# Nanobody substitutions against ribosomal protein bS6c

The target is small ribosomal subunit protein bS6c from Florideophyceae.

Target sequence: MNLNQYEIIYILKPDVTEAVNLELVNSYKSLLKKNGGQNIVVQHRGRRHLSYNISQYYDGIYVQVNYESNGSLVGIIEKSMRFNENILRYLTVKKS

Starting nanobody, numbered sequentially: EVQLVESGGGLVQAGGSLRLSCVASGIRVDTLPQAWYRQPPGNERDWVATITIFGRNYADSVKGRFTVSRDNAKNTLYLQMNSLEPEDTATYYCWDEFLRIWGQGTLVTVSS

A model of the two together, with the target as the first chain:
Amino acid sequence: MNLNQYEIIYILKPDVTEAVNLELVNSYKSLLKKNGGQNIVVQHRGRRHLSYNISQYYDGIYVQVNYESNGSLVGIIEKSMRFNENILRYLTVKKS
Amino acid sequence: EVQLVESGGGLVQAGGSLRLSCVASGIRVDTLPQAWYRQPPGNERDWVATITIFGRNYADSVKGRFTVSRDNAKNTLYLQMNSLEPEDTATYYCWDEFLRIWGQGTLVTVSS
């Protein structure tokens, strides 16, 4: 009942294969479910040009994840993303 | 050097409107997630609004009154503030989520 709505945008290196991309999505969905995340929706937003290069990449593969949870899950999933070498950037937005 | 510079703050009476600008230099911000924060006198910075390539999100206290937008041709983020209340008095800061840099801030004072 006291769940917040969150949105994660994360950007993968453009050379990540579709297989690796799907494995990461499944891993993050599992992490969210394991820690009480609900109503998890993943949208693949495709390869896009970046406004600035990140680690010499000028493109990235965007993935959008929406979920509901208490606030403690944000730290858990962002920590996992921080240590993943295939993720260039990530951001969580609280949607209210 | 990458910089964010806010402008447009000032003194306005309750019920009035202001538009804040945040001009980016040194980098294009077209797709970067950017936000407005505000710091009321003697308090911590509070989130106000965020714009991403997928949408816009607002703090409950400003929904319906404030609108965040971006003009990519001018490399500028805006905050349109309507129906201002004395509680909106604060220094307003522009923040880039991916670059993790702040602007210098612009003071908004709303008088009764």

All structures and binding effects here are model predictions, not experimental findings.

## Round 1: N57→W

Could N57→W weaken the interaction with the target? Yes, it likely weakens it greatly. In the binder's CDR2, N57 rests against target V93, while the tryptophan variant has no reliable pose. The bulky indole may not fit beside this strand.

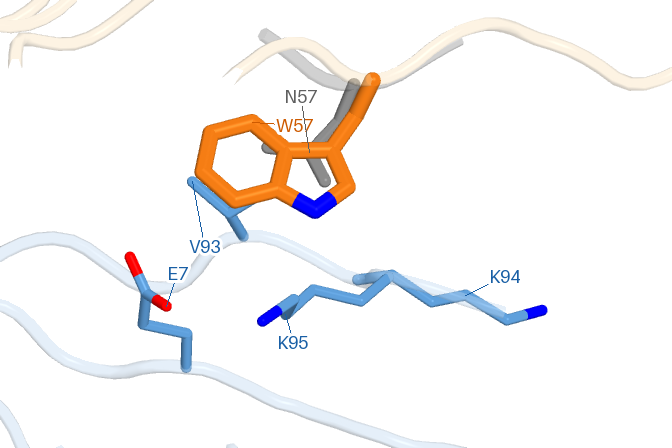
N57→W near target V93 and K95, with the old side chain gray, the new one orange and target residues blue. Here and below, any dashes link polar atoms that lie close in one sampled model; some don't hold up in repeat predictions, and the text doesn't count them.

## Round 2: F54→M

Does the F54→M variant hold on more tightly? Seemingly not; its predicted grip loosens sharply. F54, also in CDR2, lies against target I9, R45, Y62 and Q64, and methionine leaves the model unsure of the complex. A flexible hydrophobic chain apparently cannot replace a flat, rigid ring here.

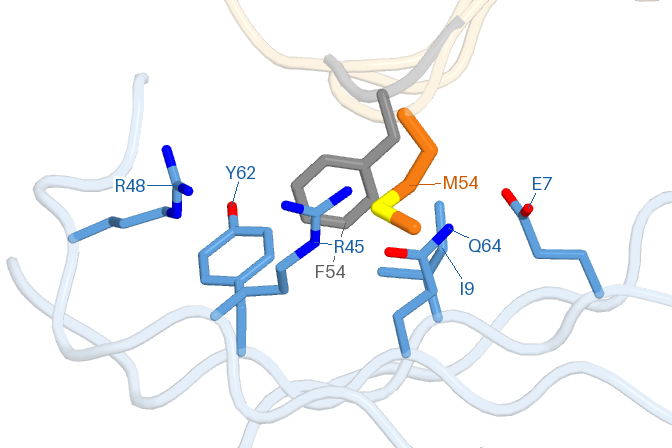
F54→M, overlaid on the earlier pose, near target I9, R45, Y62 and Q64.

## Round 3: F54→D

Does binding rise after F54→D? No, it is predicted to fall steeply. Aspartate could in principle pair with target R45, but no dependable pose emerges. Together with methionine, this suggests that the site needs the ring's broad surface.

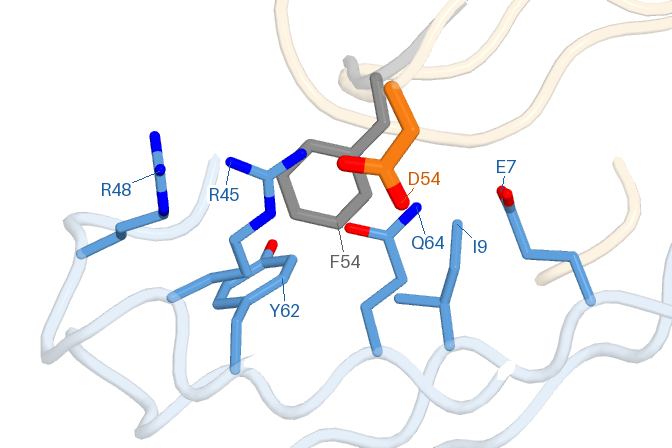
F54→D, overlaid on the earlier pose, near target I9, R45, Y62 and Q64.

## Round 4: G55→S

How does the G55→S variant compare with the running best? It is predicted to bind more tightly. Glycine at this CDR2 position makes no lasting contact, whereas serine hydrogen-bonds to target E7. A small hydroxyl suits a carboxylate partner and adds little bulk. S55 is carried forward.

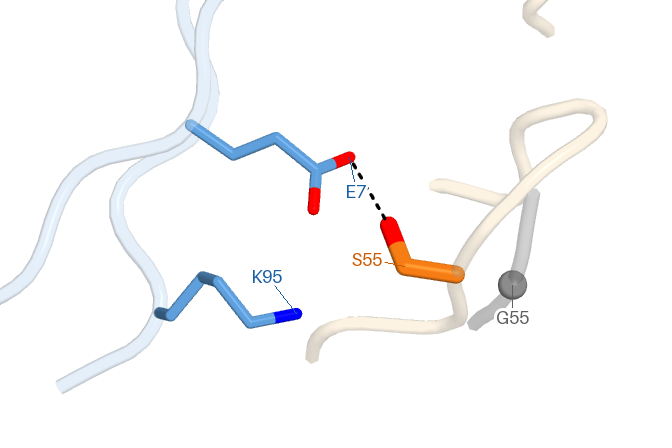
G55→S near target E7 and K95.

## Round 5: F98→G

Weaker or stronger: the binder with F98→G? Much weaker, by prediction. F98 in CDR3 covers target I11, Y52, R89 and L91, and with glycine the binder cannot be placed reliably. Removing the ring probably strips away a major hydrophobic anchor.

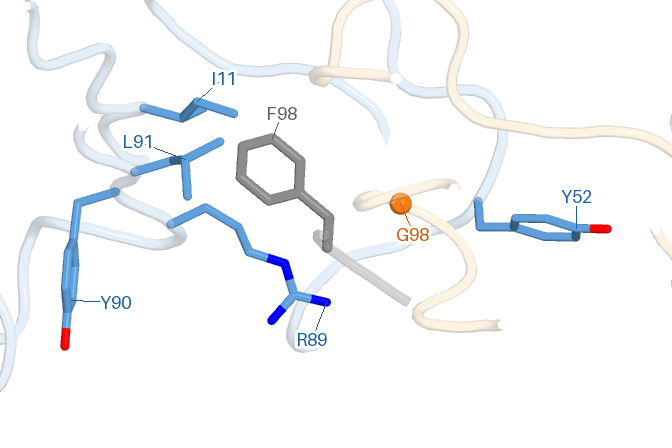
F98→G near target I11, Y52, R89 and L91.

## Round 6: L99→K

Does L99→K damage binding? It does; predicted binding suffers badly. The leucine in CDR3 sits against target Y52, and the lysine variant has no trustworthy pose. A charged tip may be a poor replacement for a nonpolar partner to that ring.

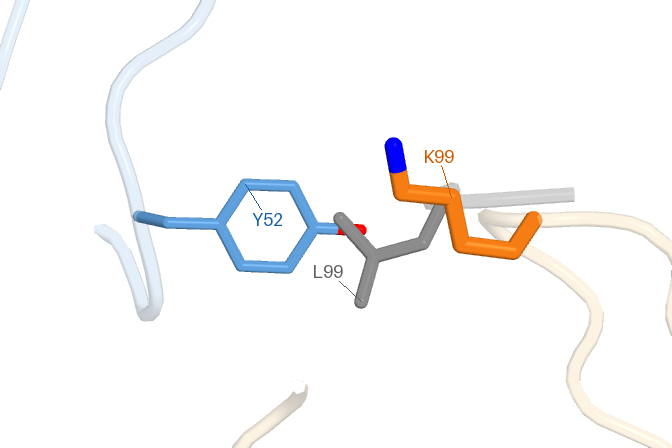
L99→K near target Y52.

## Round 7: R28→K and I53→V

Could R28→K with I53→V weaken the interaction? Yes, it likely does. In CDR1, either residue at 28 only grazes target S51. In CDR2, I53 leans on target R48, while the shorter valine merely brushes target Y62. Binder N57 gains contact with target K95. Lost packing at 53 is a plausible cause, but the substitutions are not tested separately.

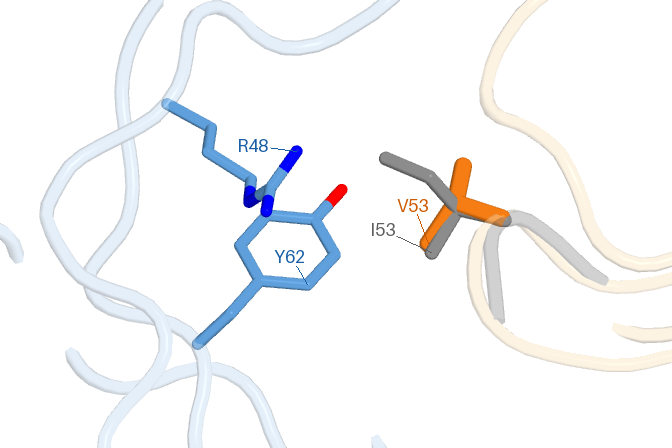
I53→V near target R48 and Y62.

## Round 8: F98→W

Does the F98→W variant hold on more tightly? Seemingly yes, in the model. Tryptophan keeps the contacts with target I11, R89 and L91, trades target Y52 for Y90, and hydrogen-bonds to the Y90 backbone. Binder N57 also reaches target K95. The indole offers a larger face and an NH donor, which probably suit this strand surface. W98 joins S55 in the running best.

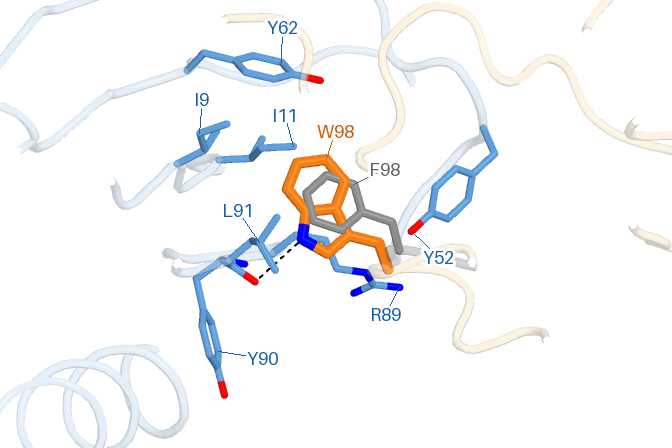
F98→W near target I11, R89, Y90 and L91.

## Round 9: R28→T and P33→A

Does binding rise after R28→T and P33→A? No, it is predicted to fall. Residue 28 goes from grazing target S51 to grazing Y52. In CDR1, P33 rests on target L91, but alanine only skims L91 and V93.

The pose shifts, and binder T31 and L32 lose their contacts with target S51. Binder V29, L32 and T52 newly reach target Y52, L91 and E7, respectively. Proline may help shape the loop, though either substitution could be responsible.

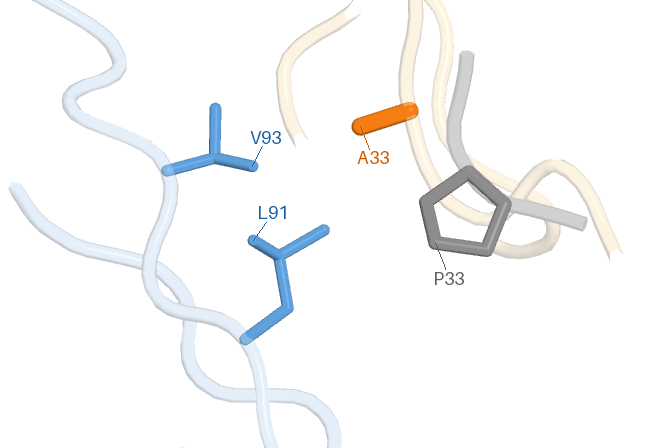
P33→A near target L91 and V93.

## Round 10: N57→S and E97→A

How does the variant with N57→S and E97→A compare with the running best? It is predicted to bind far more weakly. N57 touches target V93 and K95 and hydrogen-bonds to K95, while serine keeps only the K95 packing. In CDR3, E97 lies against target L91, which alanine hardly reaches.

Binder W98 also stops packing against target Y90. New hydrogen bonds from binder S55 and the R56 backbone to target K95 evidently do not compensate. Either shortened side chain could be to blame.

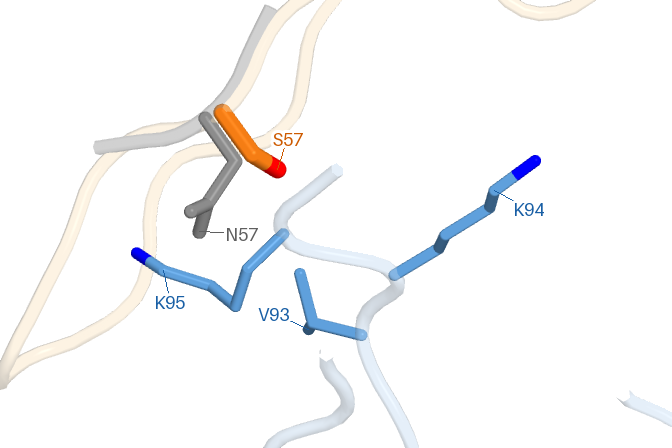
N57→S near target V93 and K95.

## Round 11: E97→L

Weaker or stronger: the binder with E97→L? Weaker, by prediction. Leucine seems a natural partner for target L91, and it touches that residue as glutamate does. However, binder N57 loses target V93 and binder W98 no longer lies against target Y90, though binder T52 gains a hydrogen bond to target E7. Glutamate may help position the surrounding interface.

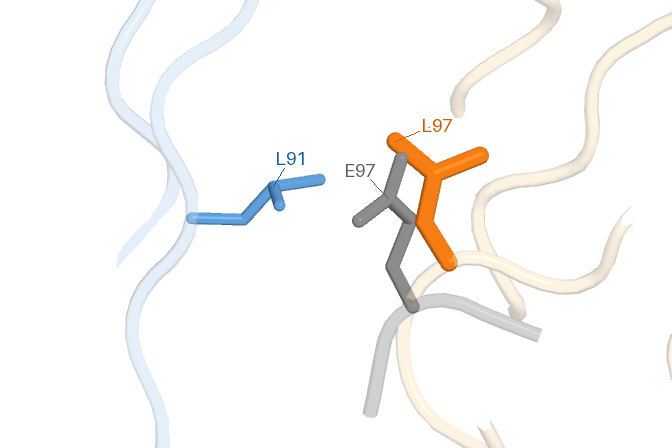
E97→L near target L91.

## Round 12: I27→H and L32→E

Do I27→H and L32→E damage binding? They don't; predicted binding improves. Both sit in CDR1. Histidine meets target Y52 as isoleucine does. L32 touches target S51 and Y52, whereas glutamate lies against Y52 and hydrogen-bonds to it, a good use of the tyrosine's polar character.

Binder R28 now settles against target S51, and the binder D30 backbone hydrogen-bonds to that serine, while binder I53 loses target R48. This round cannot divide the credit. H27 and E32 are both carried forward.

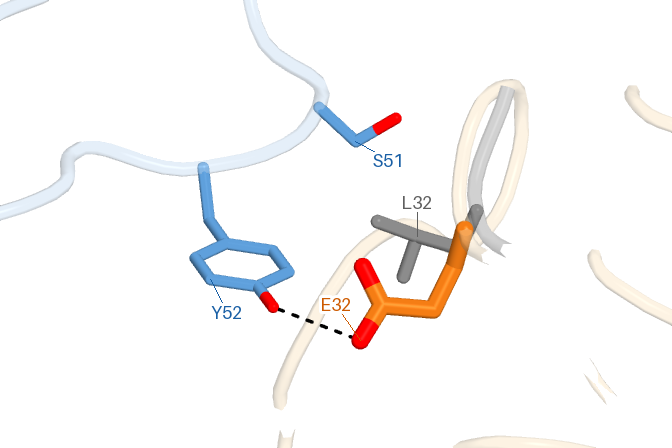
L32→E near target S51 and Y52.

## Round 13: R28→T and E97→L

Could R28→T with E97→L weaken the interaction? Yes, it likely does. Threonine replaces arginine's packing on target S51 with a hydrogen bond to its backbone, and L97 has no lasting contact where E97 meets target L91. Nearby contacts rearrange: binder I53 trades target Y62 for R48, which binder F54 loses. E97→L is unfavorable alone in round 11, so threonine's share is uncertain.

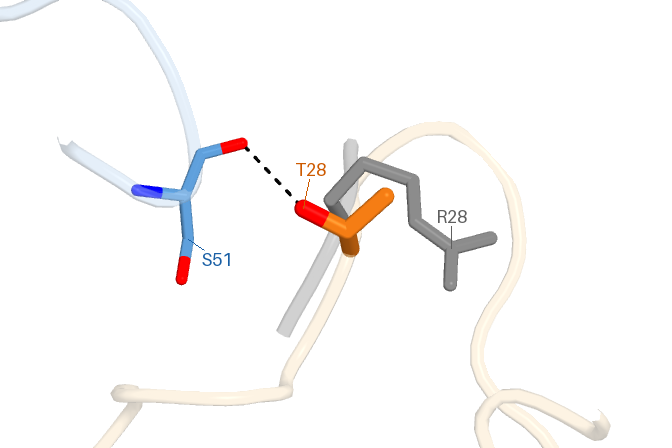
R28→T near target S51.

## Round 14: E32→L

Does the E32→L variant hold on more tightly? Seemingly not; its predicted grip loosens sharply. Leucine still touches target Y52 but cannot make glutamate's hydrogen bond. The contacts of binder R28 and D30 with target S51 vanish too. This reversal points to E32 as the main source of the gain in round 12, perhaps because it organizes CDR1.

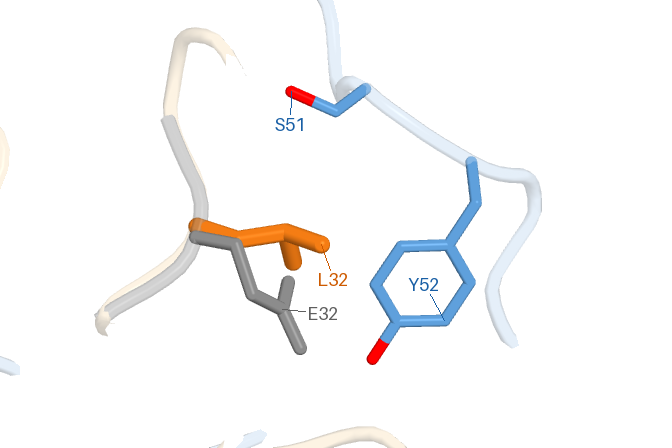
E32→L near target S51 and Y52.

## Round 15: H27→I

Does binding rise after H27→I? No, it is predicted to stay about flat. Both side chains rest against target Y52, and binder T52 adds a hydrogen bond to target E7 without evident benefit. Histidine therefore seems dispensable, though the running best keeps it.

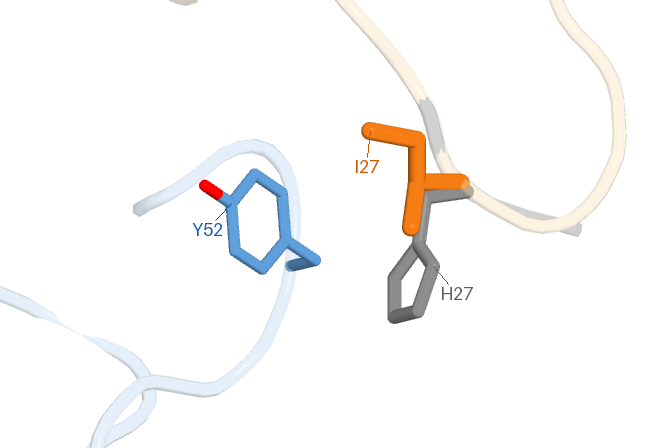
H27→I near target Y52.

## Round 16: H27→I and P33→A

How does the variant with H27→I and P33→A compare with the running best? It is predicted to bind far more weakly. Residue 27 loses its hold on target Y52, and alanine only skims target L91 and V93 instead of resting on L91 as proline does. Binder R28 loses its packing on target S51, and binder T31 its hydrogen bonds there.

Since H27→I alone is roughly neutral, P33→A is the likely cause, at least in this pairing. As in round 9, the rigid proline may be what holds CDR1 in place.

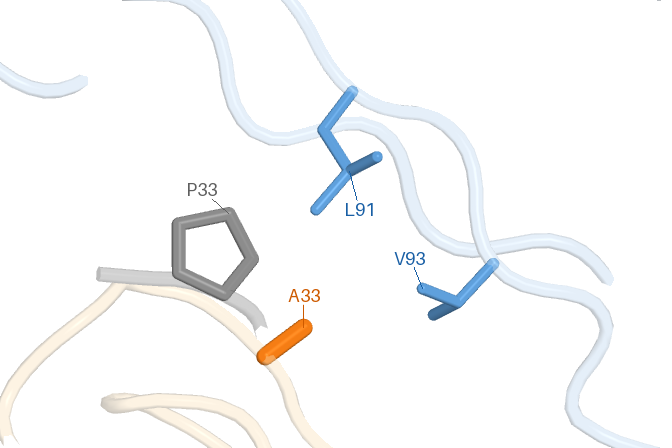
P33→A near target L91 and V93.

## Round 17: R28→I

Weaker or stronger: the binder with R28→I? Much weaker, by prediction. Arginine lies against target S51, which isoleucine scarcely reaches. Binder T31 loses its backbone hydrogen bond to S51, binder W98 its bond to target Y90, and binder F54 its contact with target R48. Binder T52 and I53 gain target E7 and R48, respectively. A branched, nonpolar residue may unsettle this loop, but the local contact does not explain the distant changes.

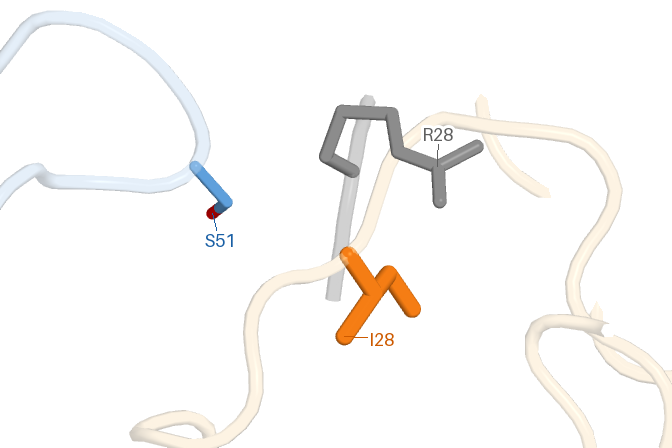
R28→I near target S51.

## The overall best

The design from round 12 carries I27→H, L32→E, G55→S and F98→W. It is predicted to bind far better than the starting nanobody, with a confidently modelled interface.

Final sequence: EVQLVESGGGLVQAGGSLRLSCVASGHRVDTEPQAWYRQPPGNERDWVATITIFSRNYADSVKGRFTVSRDNAKNTLYLQMNSLEPEDTATYYCWDEWLRIWGQGTLVTVSS

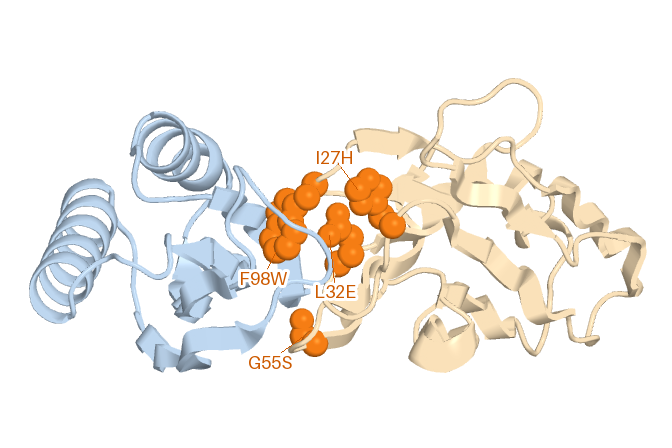
The final complex, with the target pale blue, the binder pale orange and side chains that differ from the start as orange spheres.

## What this target wants from a binder

The predictions favor two aromatic anchors on the target's strands. Binder F54 covers target I9, R45, R48, Y62 and Q64. Binder W98 covers target I11 and R89 through L91, and hydrogen-bonds to the Y90 backbone. Beside them, the model prefers a small hydroxyl at binder 55 for target E7, and keeps the mid-sized, polar N57 for target V93 and K95.

At the target's S51 and Y52 loop, the predictions favor glutamate at binder 32, arginine at 28 and leucine at 99, with binder D30 and T31 supplying hydrogen bonds. Binder P33 and E97 are worth keeping against target L91, while position 27 accepts histidine or isoleucine.

The changes predicted to hurt include removing either aromatic anchor, putting tryptophan at binder 57 or lysine at 99, and replacing R28, E32 or E97 with a branched hydrophobic residue. Shortening P33, I53 or N57 also looks unfavorable, though each is tested only in a pair. An extra hydrogen bond is not enough by itself: the one from binder T52 to target E7 appears repeatedly in variants with no predicted gain.